# A minibinder on the surface of TauB

The surface covered by this binder was a largely hydrophobic patch on TauB, a taurine import ATP-binding protein from Bacillota. It ran from a loop bearing an arginine, a leucine and a tryptophan across to a neighboring strand and helices.

The target had this sequence: MSIRLKNVHADYEGKAIFTDFSLELPAHGALAVLGPSGSGKTTLLRLLAGLITPQKGAVEGLVGKTISMVFQENRLLPWCTSYENIALVQKKRLACPQTLAWLERMELAAWRDSYPNELSGGMQRRVALGRACAFGGDILLLDEPFTGIDEALRERLVPHIKSAAELIVLVTHDSEEAELFKAEKLVLDAV

The starting design was a 65-residue minibinder: MTEEERKAEKRKELEKAREFLKNPDSREELYDLLLPLPIITGVNLPEEFRKEQIEVIEEKLAALD

Backbone model:
Amino acid sequence: MSIRLKNVHADYEGKAIFTDFSLELPAHGALAVLGPSGSGKTTLLRLLAGLITPQKGAVEGLVGKTISMVFQENRLLPWCTSYENIALVQKKRLACPQTLAWLERMELAAWRDSYPNELSGGMQRRVALGRACAFGGDILLLDEPFTGIDEALRERLVPHIKSAAELIVLVTHDSEEAELFKAEKLVLDAV
Amino acid sequence: MTEEERKAEKRKELEKAREFLKNPDSREELYDLLLPLPIITGVNLPEEFRKEQIEVIEEKLAALD
């Protein structure tokens, strides 16, 4: 069952962000959402994640699907190490092979026992990415996921991230990121 | 930074986290911090999770001694 928004109306802080907005997502692969600040990129992700409800219309096709999301903020548990932050989303407990594999894919193996305040912003971002990818699922929602990550590292990370979910929805301001994901593009207009 | 300074800073951070988790006024902030986990895991047991994390922090504090 395809995921789609049907005639959606949604506000943010009293401003109409979407009015009679419809969109059908691809069944597989990646969709890149581009557009200026305030065009509704994050609002779209929050609608897809079920974190906000449209005032009118519907979001369909999400029943039975697992959703993983990387927010603009890293939202790491500060009392948990890199390993522990990722392991929290795994069904298995300590020393989970999938958790260790994701630390390696995020190039954080040497920092498995580090706490977030011992990591750079880019390293914290990669822990958040690893956590979301380790869960995997049907849909992975990424809100500007490469903040603080240089271009060469980004290129190495993208293949791993693409393998983590059947559909990726990427919010970005950088068309290079859309190309790396081989994503269909959706350009939102200023409101 | 010396090993002793690193341990002192770690203790302060763990004590801060423990007080955050024990403070009933922090529940809204805790729910915001946990927001990725319910989306990712589909499990939302904030009070059980809070108690479990306090125990984890206590174990880590004891290990610094």

The binder's first and third helices met the target's Trp79 and Tyr115. Its second helix lay against the target's Phe71, Arg75 and Leu77, and the following loop reached toward Leu51, Ile67 and Phe135.

All the complexes were predicted, and every effect on binding was judged from those models rather than measured. Each candidate carried one swap in the binder and was compared with the running best, initially the starting design.

## Ala17→Arg

Swapping Ala17 for arginine was predicted to be very harmful. The alanine, in the first helix, had rested its methyl group against the target's Trp79. With arginine there, the binder could not be placed reliably. Arginine can stack on aromatic rings, but this spot probably had no room for a long, charged side chain.

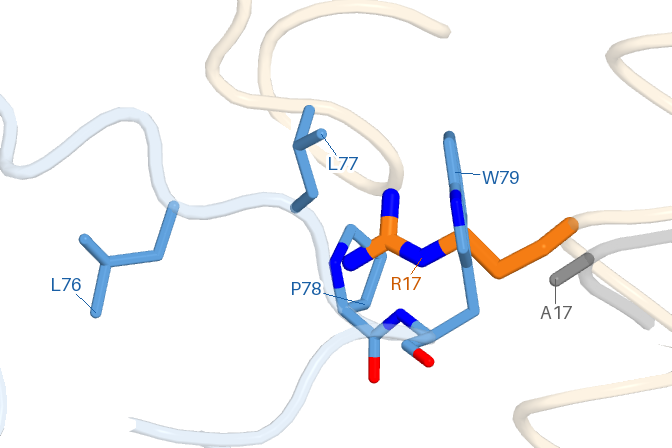
Ala17→Arg, overlaid on the earlier pose near the target's Leu77, Pro78 and Trp79, with the old side chain gray, the new one orange and target residues blue. Only one of the repeated predictions is pictured each time, with dashes for its possible hydrogen bonds; the discussion ignores those that don't recur across predictions.

## Leu34→Gln

The Leu34→Gln candidate scored below the running best. Leu34, in the second helix, had only grazed the target's Leu77, yet glutamine left the binding arrangement uncertain. So light a contact hardly explained the loss. The leucine may also have supported the binder's own packing, a job poorly suited to a polar amide.

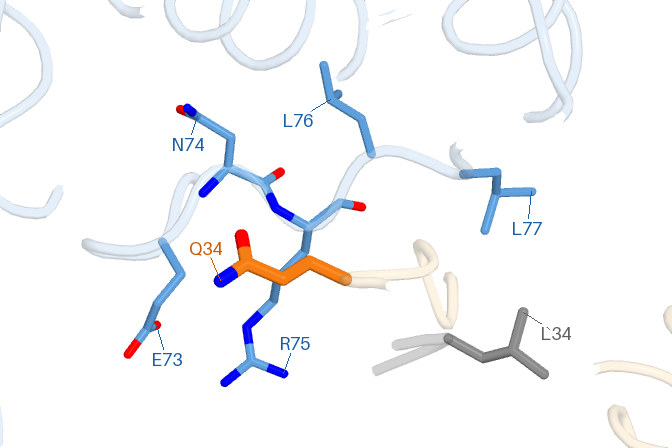
Leu34→Gln, overlaid on the earlier pose near the target's Arg75, Leu76 and Leu77.

## Ile39→Leu

Ile39→Leu, in the loop after the second helix, was predicted to be harmless, scoring about level with the running best. Isoleucine had packed against the target's Leu51, Ile67 and Phe71, whereas leucine made no consistent contact. That hydrophobic packing therefore seemed dispensable, at least from this position. With no gain, the swap was not kept.

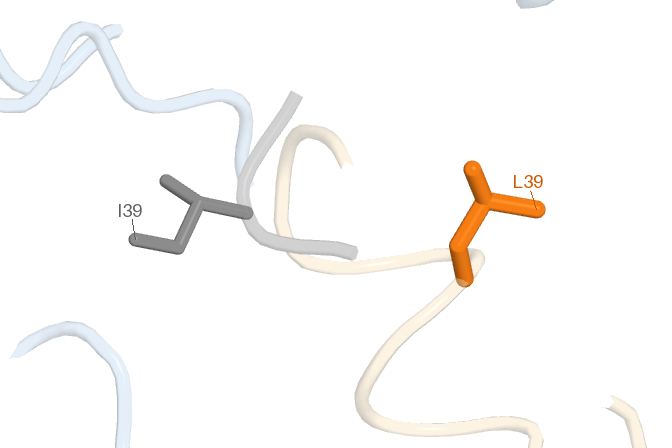
Ile39→Leu, with the old binder overlaid on the new pose and no target residue near enough to draw.

## Gln53→Leu

Putting leucine in place of Gln53 brought a predicted loss. From the third helix, glutamine had both packed against the target's Trp79 and hydrogen-bonded to it. Leucine is similar in size but its side chain cannot form that bond, which may be why the model offered no dependable placement.

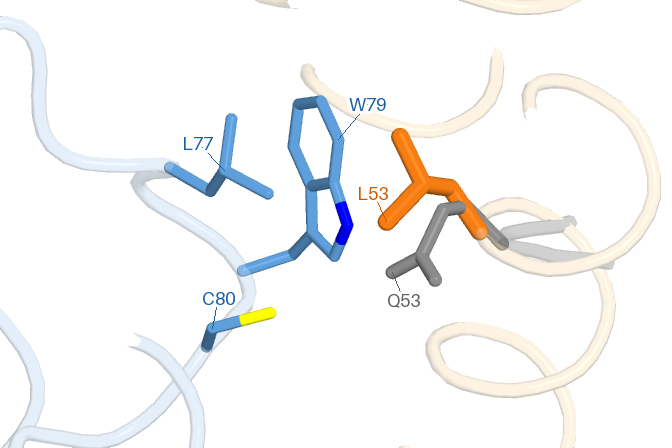
Gln53→Leu, overlaid on the earlier pose near the target's Leu77, Trp79 and Cys80.

## Gln53→Phe

With Gln53→Phe, the predicted loss was large. The glutamine's hydrogen bond and packing with the target's Trp79 again gave way to an uncertain complex. An aromatic ring might seem a natural partner for tryptophan, but this one removed the amide and added rigid bulk, and both changes could have counted against it.

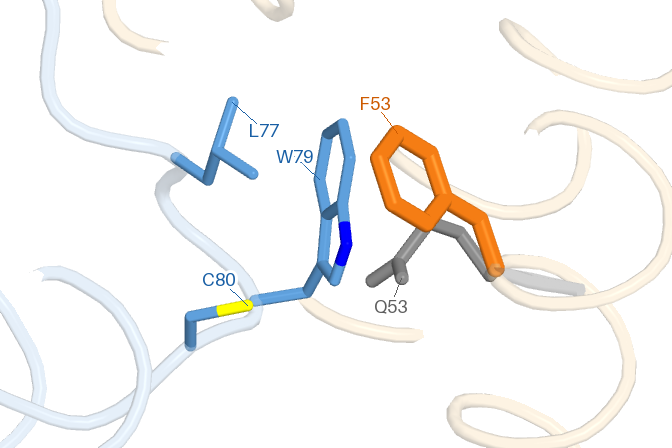
Gln53→Phe, overlaid on the earlier pose near the target's Leu77, Trp79 and Cys80.

## Ile39→Pro

The swap Ile39→Pro was predicted to be helpful, and this candidate became the running best. Proline gave up the isoleucine's packing on the target's Leu51, Ile67 and Phe71, formed no lasting contact of its own, and came with a shift in the binder's position. Direct contacts did not explain the gain. Leucine had shed the same packing without benefit, so proline's restriction of the backbone may have favored a better loop shape.

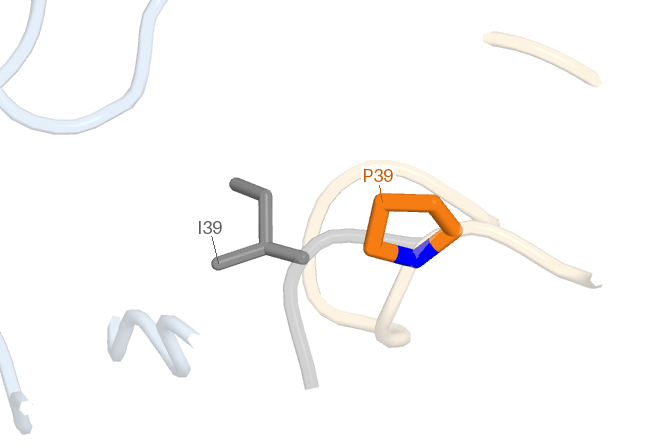
Ile39→Pro, with the old binder overlaid on the new pose and no target residue near enough to draw.

## Gln53→Met

On the design now carrying Pro39, Gln53→Met scored far below the running best. Glutamine had still been hydrogen-bonded to the target's Trp79 and packed against it, while the methionine version had no trustworthy pose. Methionine is flexible and roughly glutamine's shape, so bulk alone was an unlikely cause. What all the replacements here lacked was the amide, suggesting that the hydrogen bond mattered.

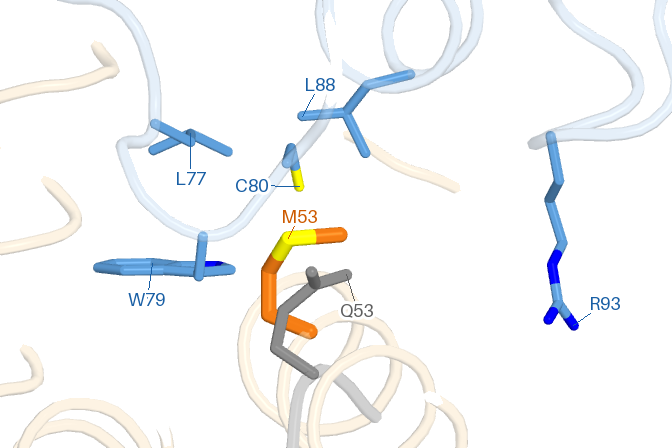
Gln53→Met, shown with the target's Leu77, Trp79, Cys80 and Leu88.

## Ala17→Val

Ala17→Val produced a large predicted loss. Alanine had sat against the target's Trp79, and with valine the docking became unreliable. Valine is uncharged and only modestly larger, so together with the arginine result it pointed to a tight space beside the ring. Its branching next to the backbone also suits a helix less well.

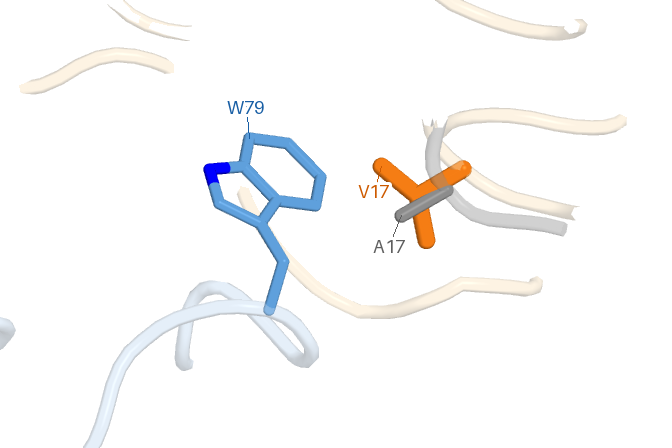
Ala17→Val, overlaid on the earlier pose beside the target's Trp79.

## Leu35→Ile

Exchanging Leu35 for isoleucine, in the second helix, was predicted to be harmful. Either side chain packed on the target's Phe71, but with isoleucine the binder's Pro36 lost its contact with the target's Arg131. Moving the branch closer to the backbone may have disturbed this end of the helix.

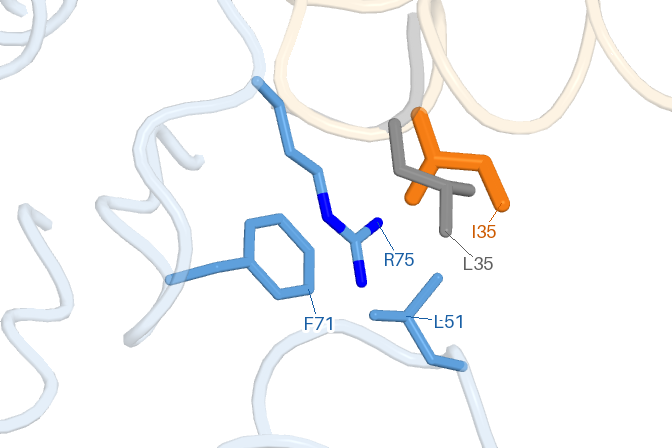
Leu35→Ile, shown with the target's Leu51, Phe71 and Arg75.

## Leu14→Phe

Leu14→Phe scored above the running best and was carried forward alongside Pro39. In the first helix, leucine had merely brushed the target's Trp79 and Tyr115. Phenylalanine packed against Tyr115. The larger, flat ring probably filled a gap and gave the tyrosine a broader surface to lean on.

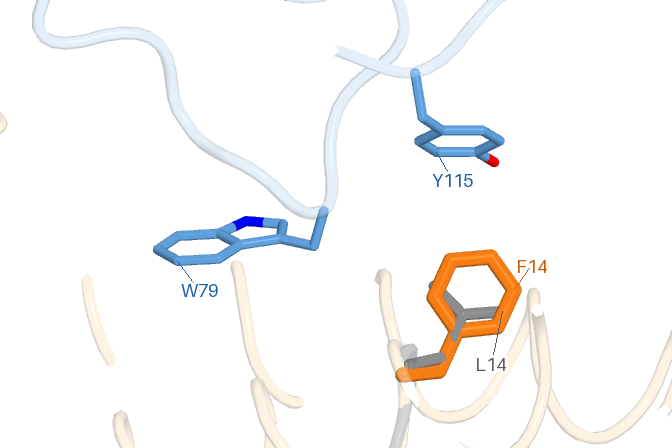
Leu14→Phe, shown with the target's Trp79 and Tyr115.

## Leu37→Arg

A predicted loss followed the loop swap Leu37→Arg. Leucine had lightly touched the target's Val89 and Arg131; arginine lay against Leu51 instead, and the binder moved. The binder's Phe49 picked up the target's Leu88, but its Pro36 came away from Arg75 and Arg131, and its Pro38 from Phe135. A positive charge near the target's arginines may have driven this rearrangement.

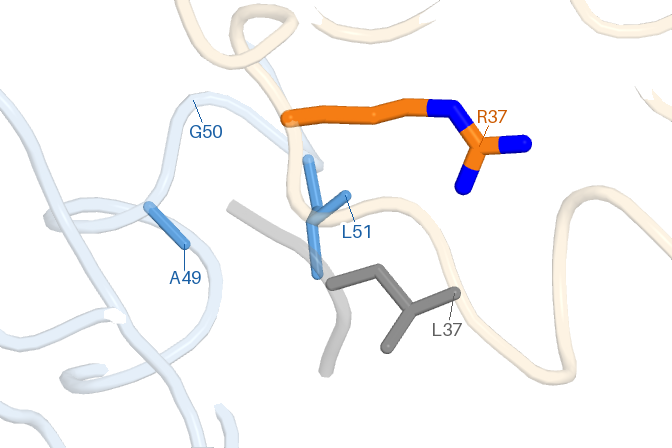
Leu37→Arg, with the old binder overlaid on the new pose near the target's Ala49, Gly50 and Leu51.

## Asp32→Ile

The Asp32→Ile candidate scored far below the running best. This second-helix position kept its backbone hydrogen bond to the target's Arg75, although the binder's Pro36 lost touch with Arg131. Those contacts only partly accounted for so large a drop. Aspartate's negative charge probably complemented the nearby arginine in a way that a branched hydrocarbon could not.

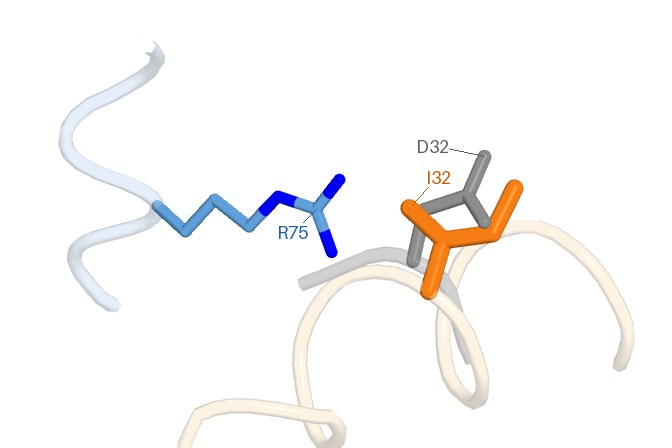
Asp32→Ile, shown with the target's Arg75.

## Leu35→Ile with Phe14 present

Repeated on the design carrying Phe14, Leu35→Ile was again a predicted loss. Leucine had packed on the target's Phe71, and isoleucine reached Leu51 as well. Elsewhere, the binder's Phe14 gained contact with the target's Trp79, while its Phe49 parted from Leu77. In both settings a neighboring or distant contact was lost, suggesting that leucine's shape seated the binder better.

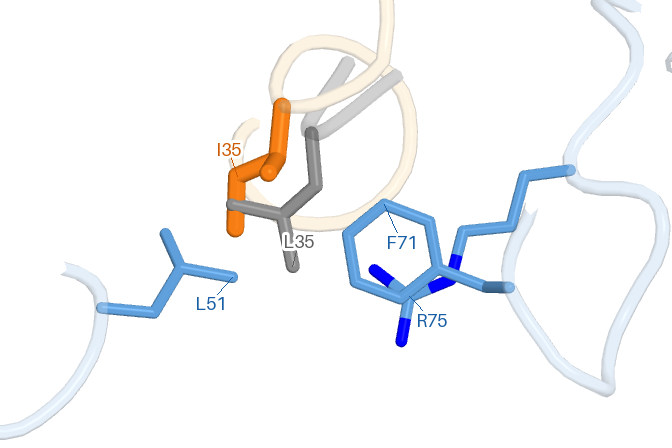
Leu35→Ile in the Phe14 design, shown with the target's Leu51, Phe71 and Arg75.

## Leu33→Glu

Leu33→Glu was predicted to be severely harmful. From the second helix, leucine had packed against the target's Arg75 and Leu77. Glutamate formed a salt bridge with Arg75 instead, and the pose changed.

The binder gained packing of Phe14 on the target's Trp79 and Phe49 on Leu88, plus a hydrogen bond from Lys60 to Tyr115. However, its Phe20 left Trp79, Leu35 left Phe71, and Pro36 left Arg131. A charge pair apparently could not replace a hydrophobic anchor in the middle of the interface.

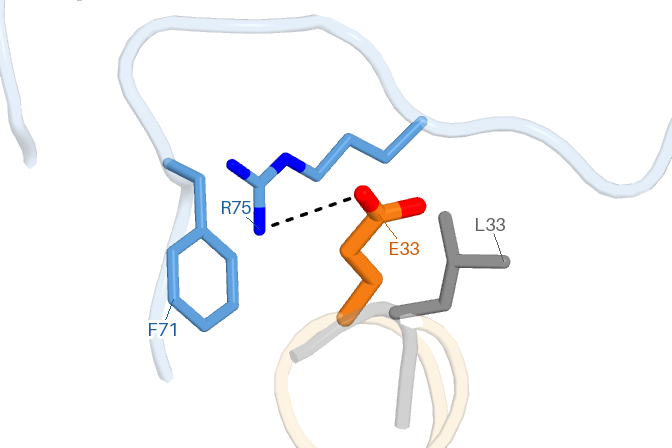
Leu33→Glu, with the old binder overlaid on the new pose near the target's Phe71 and Arg75.

## Pro36→Gly

Pro36→Gly gave a predicted gain and became the running best. At the end of the second helix, proline had packed against the target's Phe71, Arg75 and Arg131. Glycine traded that packing for a backbone hydrogen bond to Arg131. The binder's Pro38 also gained packing on the target's Ser68, and its Ile40 formed a backbone-to-backbone hydrogen bond with Ile67. Removing the proline ring probably freed the loop to settle along the target's strand.

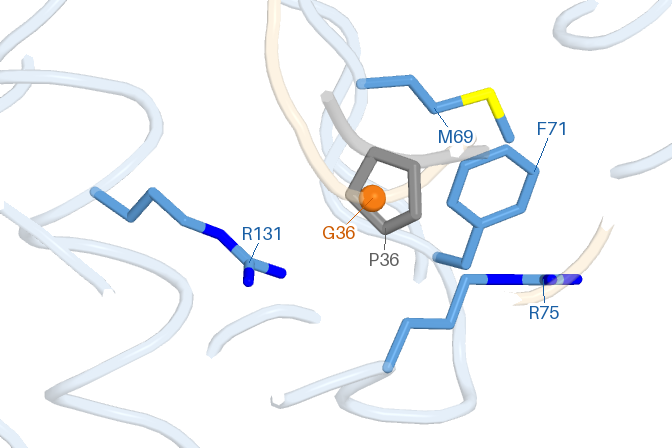
Pro36→Gly, shown with the target's Met69, Phe71, Arg75 and Arg131.

## The resulting design

The best design overall combined Ile39→Pro, Leu14→Phe and Pro36→Gly. It scored far above the start, with a confidently predicted interface.

Its sequence was: MTEEERKAEKRKEFEKAREFLKNPDSREELYDLLLGLPPITGVNLPEEFRKEQIEVIEEKLAALD

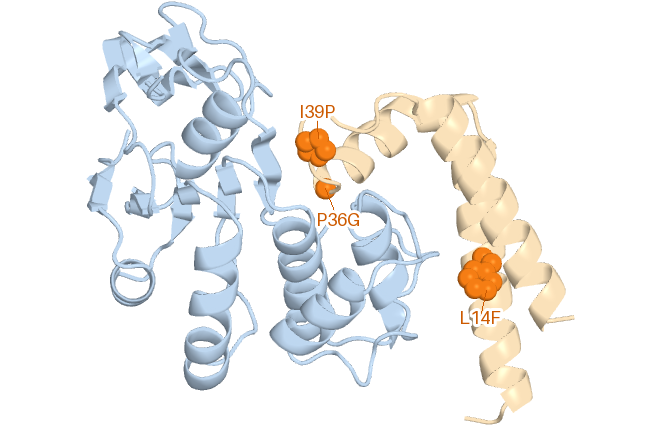
The whole final complex, with the target pale blue, the binder pale orange and the side chains that differ from the start as orange spheres.

## What the predictions favored on TauB

Around the target's Trp79, the predictions favored a small alanine at binder position 17, a hydrogen-bonding glutamine at 53, and an aromatic ring at 14 against nearby Tyr115. The binder's Leu21 and Ile57 also packed on Trp79, Phe49 covered Leu77 and Leu88, and Lys60 formed a salt bridge with Glu84, though these were never varied.

In the binder's second helix, the models preferred leucines at 33, 34 and 35, and aspartate at 32, which ended up salt-bridged to the target's Arg75. Beyond it, they favored flexible glycine at 36, leucine at 37 and rigid proline at 39. In the final model, the binder's Pro38 and Pro39 lay on the target's Phe135, while Ile40 packed against Ala49, Leu51, Met69 and Phe71.

The changes to avoid, by these predictions, were extra bulk at 17, loss of the amide at 53 or the acid at 32, polar or charged replacements at 33, 34 and 37, and isoleucine at 35.